Designing a nanobody against a Spo0A C-terminal domain

A methionine on a helix, with an arginine as its neighbour, is the landmark of this site on the Spo0A C-terminal domain-containing protein from Lachnospiraceae. All structures and effects below are computed predictions, and none has been confirmed by experiment.

Target: MTLEEVLMEVHYLKSYKGYPCLVSCVKRVVEDETRLCEIRKRVYLPVAEEQGIKLQNLEKNLRTVRDVFQMRGGIKMLEKHLGGKHEFFIYPRELIEALADCITNE

Starting nanobody: QVQLQESGGGLVQAGGSLRLSCAASGRTFSDDDLGWFRQAPGKEREFVAAVLWSGITYYNADSVKGRFTISRDNAKNTVSLQMNSLKPEDTAVYYCAAIEESLSTGRPIVYWGQGTQVTVSS

Predicted starting complex, target first:
Amino acid sequence: MTLEEVLMEVHYLKSYKGYPCLVSCVKRVVEDETRLCEIRKRVYLPVAEEQGIKLQNLEKNLRTVRDVFQMRGGIKMLEKHLGGKHEFFIYPRELIEALADCITNE
Amino acid sequence: QVQLQESGGGLVQAGGSLRLSCAASGRTFSDDDLGWFRQAPGKEREFVAAVLWSGITYYNADSVKGRFTISRDNAKNTVSLQMNSLKPEDTAVYYCAAIEESLSTGRPIVYWGQGTQVTVSS
């Protein structure tokens, strides 16, 4: 599946404030998954700079993406890519990792 | 001006039940996706349950499986969470949430309630 297809399944539209934030974060993890080890430094800061927003606003946008994803059945949709029994995402990093796995291994 | 107001929280003994309710002012819930989240002291906010505008429901299965039921009443403009077989680990502030599709901006707005405390004593 493409990232666009996954986002359409949960009705997360391209016009949503968090859409470009999420897409850019997932892309960077797909390019180099070791970035997950220092995600604020290696993913969030570069994405915030690229998007012209403060780091704290990026992180707020990502938390909102996580919340919307969970409310709209995103866990069930991604269950094949969660590597076990993940029932919800505590951190946006977990959603980003699952999405990167989904688009890499499908 | 949109406000969400939770009610029904309180102190309850383990094994007991509570019913939380959330009412909106300044907005009609009928087209919204609605949900409940909770936050214990020192922890991140955690998803509990959601009910979509279509009536489809989702739960955080490990934490709440079989014990909690989310429901909506569009005529009363409310969403409720029936919590049975409560455990001390359910102690948290519970927040109501609504996702609005903003037609003028095309961006979702997530509205949050102010929260209601649920305390489950052992």

Numbering runs sequentially along each chain, not by an antibody scheme. The binder's F37, F47, A50 and I99 surround the target's M71, while its D33 and E101 form salt bridges with target R72. Substitutions are always in the binder, and each candidate is compared with the current lead, initially the starting nanobody.

1. R107->Y/P108->T changes two CDR3 residues: R107 lies against the target's like-charged K17, and P108 against target Y16. The candidate is expected to be a much weaker binder. The complex cannot be modelled reliably, so contacts offer no explanation.

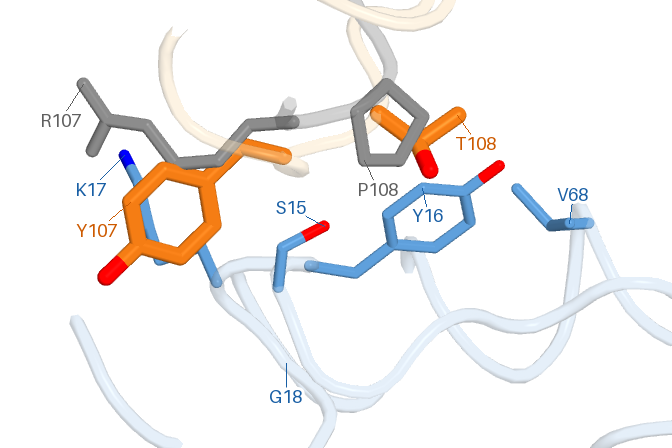
R107->Y/P108->T on the earlier pose near target Y16 and K17, with old side chains gray, new ones orange and target residues blue. The close-ups each come from a single predicted structure, whose polar contacts are dashed; the discussion ignores those that don't recur across predictions.

2. Y58->A/I99->W replaces a CDR2 ring resting on target R72 and G73 and a CDR3 residue touching target V68, M71 and R72. This is expected to reduce affinity sharply. No dependable pose emerges; either the lost ring or crowding by tryptophan could be responsible.

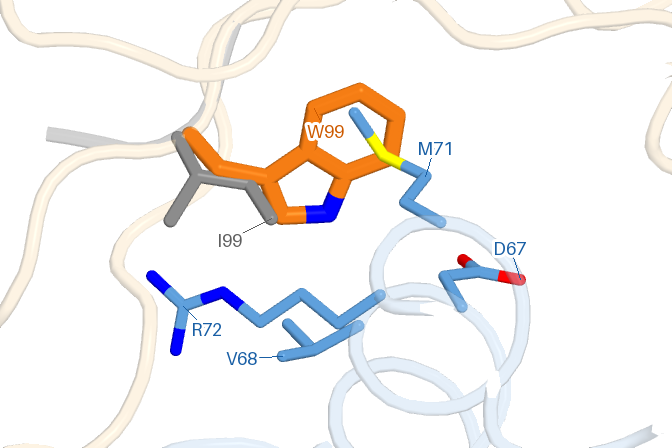
I99->W on the earlier pose, with target V68, M71 and R72.

3. R107->D reverses the charge facing target K17. The substitution is expected to enhance affinity and enters the current lead. D107 packs against K17, forms a salt bridge with it and hydrogen-bonds to its backbone, so attraction probably replaces repulsion.

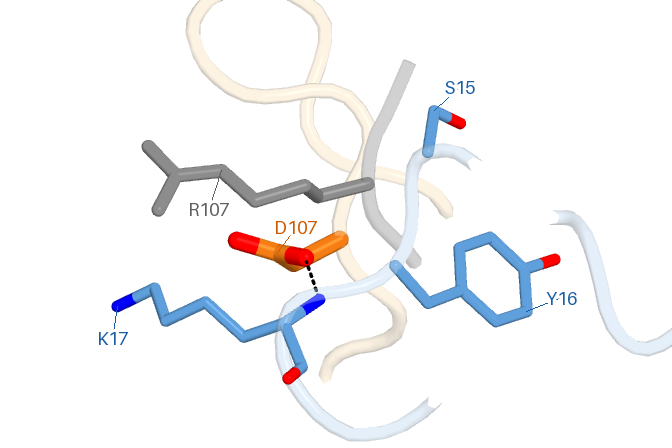
R107->D beside target S15, Y16 and K17.

4. D32->L/D107->K alters a CDR1 residue with no steady target contact, along with the aspartate paired with target K17. A much weaker binder is expected. L32 remains uninvolved, and K107 only grazes target S15 and Y16. Losing the K17 interactions is the likelier cause, though the two substitutions are not separated.

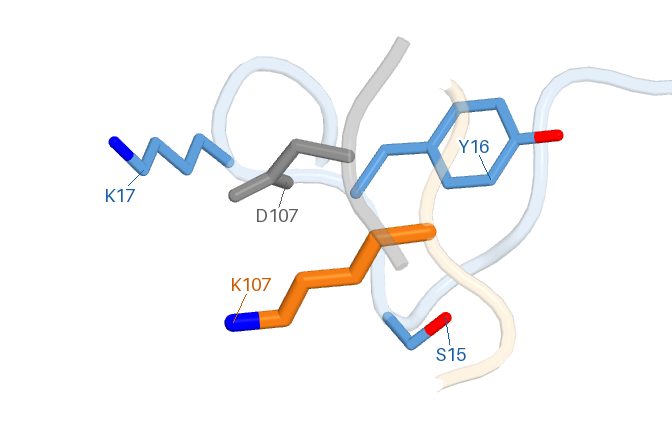
D107->K beside target S15, Y16 and K17.

5. A97->S/P108->R, both in CDR3, replaces an alanine that brushes target M71 and a proline lying on target Y16 and V68. The pair is expected to reduce affinity greatly. There is no trustworthy pose to inspect, but a long, charged arginine may suit that hydrophobic patch poorly.

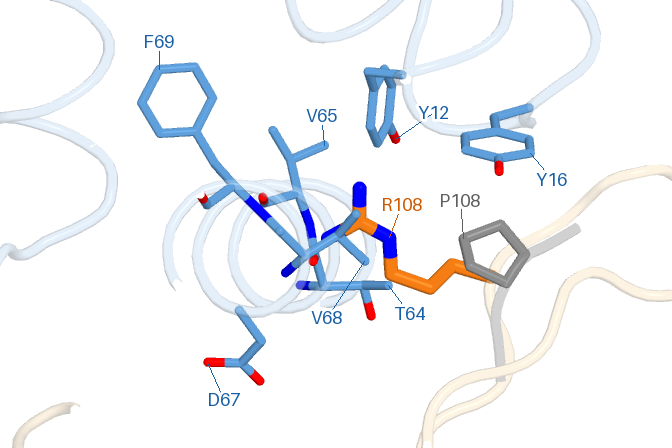
P108->R on the earlier pose, with target Y12, Y16 and V68.

6. L52->V/A97->L shortens the CDR2 leucine on target R72 and enlarges the alanine at the edge of target M71. The candidate is expected to be a weaker binder. L97 now presses against M71, while V52 hardly reaches M71 or R72. Lost packing or added bulk could account for the result.

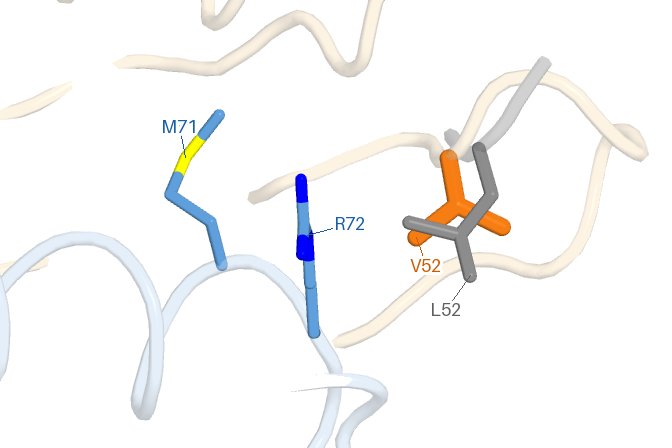
L52->V near target M71 and R72.

7. A50->M/G106->M puts long side chains in place of a CDR2 alanine against target M71 and a CDR3 glycine skimming target Y16. Affinity is expected to fall steeply. The binder cannot be placed with confidence; one or both positions may lack room.

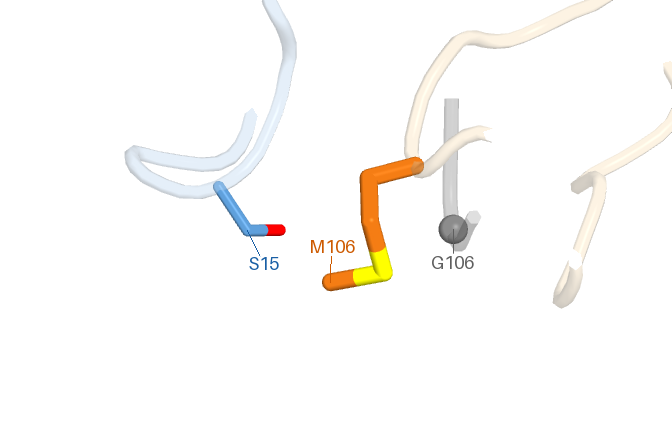
G106->M near target S15.

8. I99->V/V110->I trims the CDR3 residue on target V68 and M71 and extends another that only just reaches target T64 and V68. Together they are expected to make a stronger binder, and both join the current lead. V99 keeps M71, while I110 settles against T64 and V68. Moving one carbon between the positions seems to fit the helix better, though neither substitution can be credited alone.

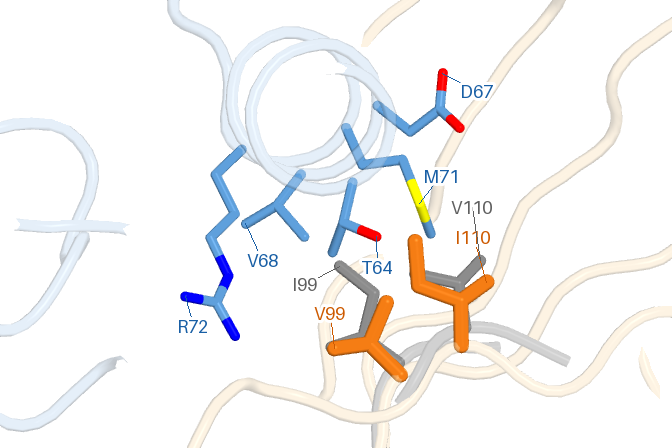
I99->V/V110->I along target T64, V68 and M71.

9. L52->T/Y58->F changes two CDR2 residues: L52, now in only light contact with target M71 and R72, and Y58, on target R72 and G73. This is expected to reduce affinity. T52 just brushes M71, while F58 keeps the ring's contacts and adds target K76. Binder E46 also replaces F47 against target F88. The shorter residue at 52 or the missing tyrosine hydroxyl may be the cost.

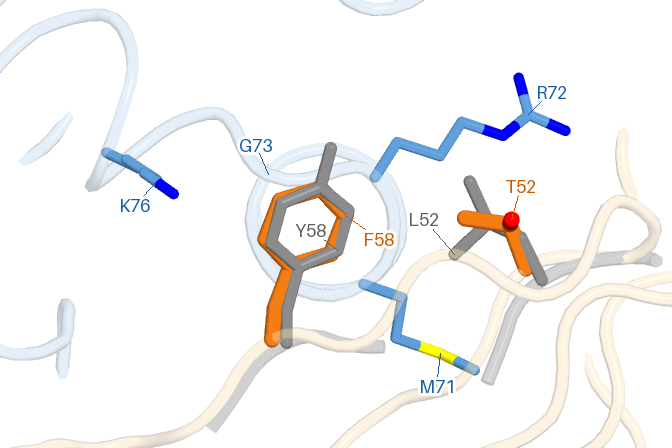
L52->T/Y58->F with target M71, R72, G73 and K76.

10. P108->G/I110->T removes the proline on target Y16 and V68 and the isoleucine on target T64 and V68. We expect a far weaker binder. No reliable pose is found. Both substitutions plausibly strip hydrophobic cover from V68, and glycine may also loosen the loop.

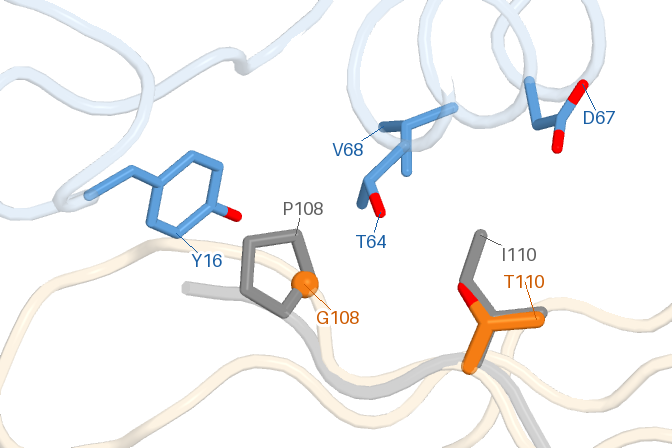
P108->G/I110->T on the earlier pose, with target Y16, T64 and V68.

11. S104->R lengthens a CDR3 residue that has no lasting contact with the target. The substitution is expected to reduce affinity. R104 gains a backbone hydrogen bond to target S15, and binder E46 again displaces F47 at target F88. These contacts do not clearly explain the loss.

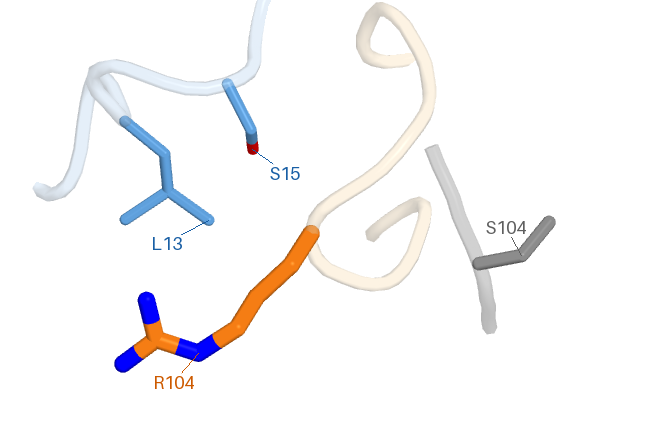
S104->R near target L13 and S15, with the old binder laid onto the new pose.

12. Y59->K/G106->P replaces a CDR2 tyrosine grazing target F88 and the glycine lightly touching target S15, Y16 and K17. The result is expected to be a much weaker binder. K59 makes no steady contact, whereas P106 packs against K17 and forms a backbone-to-backbone hydrogen bond with it. Proline may strain the loop despite these gains, or the tyrosine may be missed.

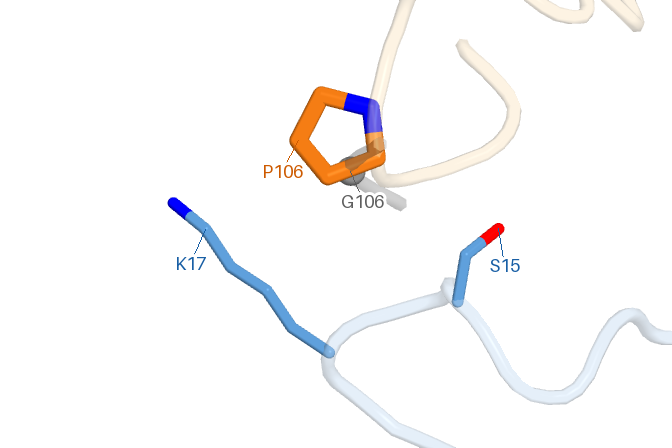
G106->P beside target S15 and K17.

13. E101->D/P108->V shortens the CDR3 acid bonded to target Y16 and R72 and replaces the proline on target Y16 and V68. The pair is expected to enhance affinity and is carried into the current lead. D101 keeps its hydrogen bond and salt bridge and now also packs against Y16, while V108 adds target Y12 to the proline's contacts. Binder G106 gains a backbone hydrogen bond to target S15, as D107 loses one to the backbone of target G18. The two substitutions together probably seat CDR3 more snugly.

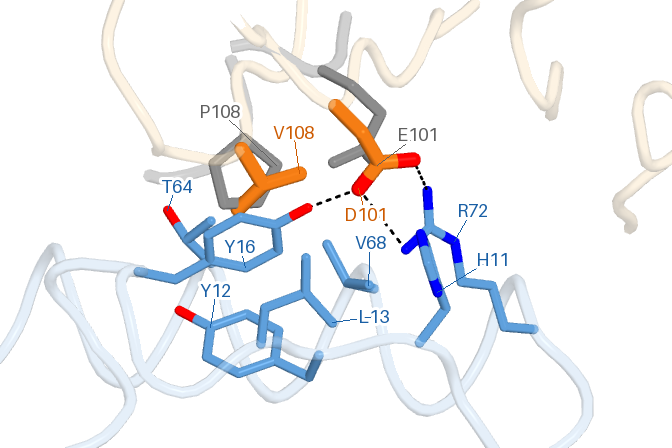
E101->D/P108->V among target Y12, Y16, V68 and R72.

14. D101->E/D107->R restores two starting residues. D101 holds target Y16 and R72, while D107 now lies against target Y16 and K17 and hydrogen-bonds to the K17 backbone. Affinity is expected to drop markedly. E101 keeps the same interactions, but R107 scarcely meets K17, and among several nearby shifts V108 leaves target Y12. The returning positive charge is the likelier culprit, in line with candidate 3.

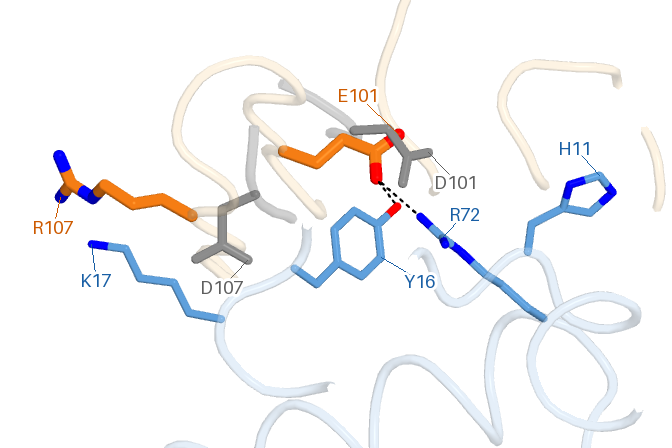
D101->E/D107->R with target Y16, K17 and R72.

15. D107->G deletes the side chain that sits against target Y16 and K17. This candidate is expected to be a weaker binder. G107 merely skims target S15 and Y16, G106 loses its hydrogen bond to S15, and V108 loses target Y12. Aspartate therefore seems to do more than avoid repulsion: it also helps position its neighbours.

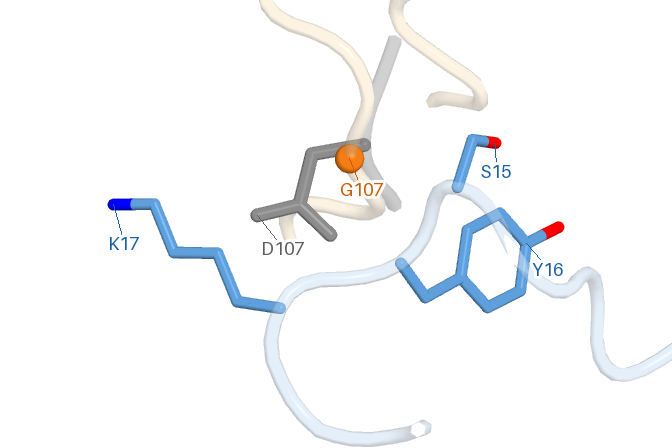
D107->G beside target S15, Y16 and K17.

16. A97->L, this time alone, enlarges the alanine bordering target M71. It is expected to reduce affinity. L97 packs against M71, but the binder loses the packing of D101 on target Y16, V108 on target Y12 and W112 on target D67. The extra bulk probably nudges CDR3 out of place, which may also have contributed in candidate 6.

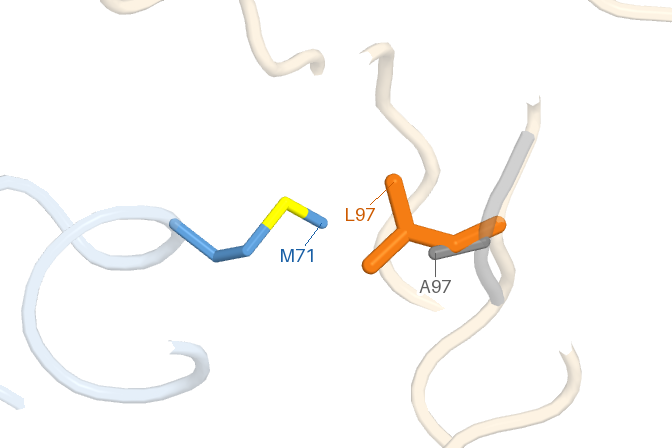
A97->L next to target M71.

17. D33->Y/D107->M removes two acids, one in CDR1 paired with target R72 and the other against target Y16 and K17. A far weaker binder is expected. Y33 packs against target M71 and R72, and M107 against K17, but the salt bridge and the backbone hydrogen bond are gone. Binder L52, D101 and V108 also lose packing. Added bulk apparently cannot make up for these polar interactions.

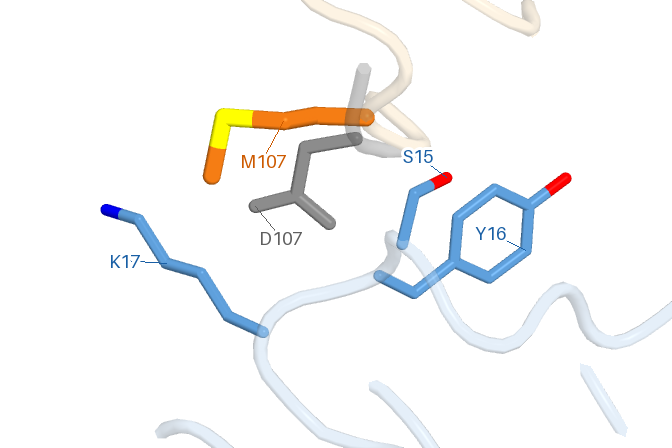
D107->M beside target S15, Y16 and K17.

The best design overall is candidate 13, carrying I99->V/E101->D/R107->D/P108->V/V110->I. Its interface is modelled with confidence, and it is expected to be a much stronger binder than the starting nanobody.

Final nanobody: QVQLQESGGGLVQAGGSLRLSCAASGRTFSDDDLGWFRQAPGKEREFVAAVLWSGITYYNADSVKGRFTISRDNAKNTVSLQMNSLKPEDTAVYYCAAVEDSLSTGDVIIYWGQGTQVTVSS

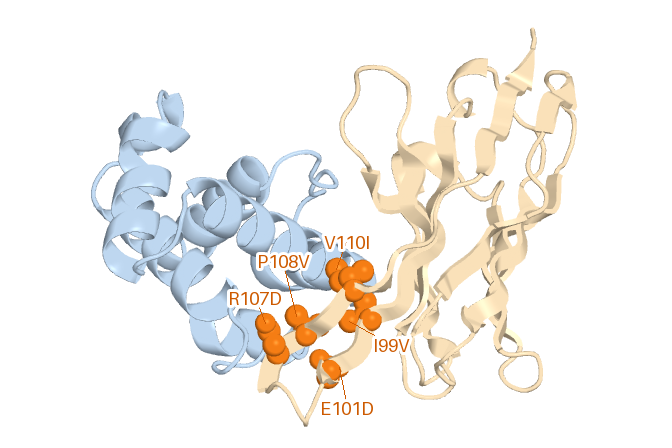
The final complex, with the target pale blue, the binder pale orange and the side chains that differ from the start as orange spheres.

The predictions favor a close hydrophobic fit around target M71, supplied by binder F37, F47, A50 and V99, with a small residue kept at 97. Branched hydrophobic side chains, V108 and I110, suit the patch formed by target Y12, Y16, T64 and V68. The target's positive residues call for acids: D33 and D101 at R72, and D107 at K17, the best-supported single choice. Binder L52 and Y58 add packing on R72 and are best retained, as is glycine at 106, although these were changed only in pairs.

The predictions argue against positive charge at binder positions 104 and 107, an empty position 107 and leucine at 97. Less certainly, they disfavor bulky residues at 50 and 99, and polar residues at 108 and 110. Throughout, a new contact is worth having only if the surrounding ones survive it.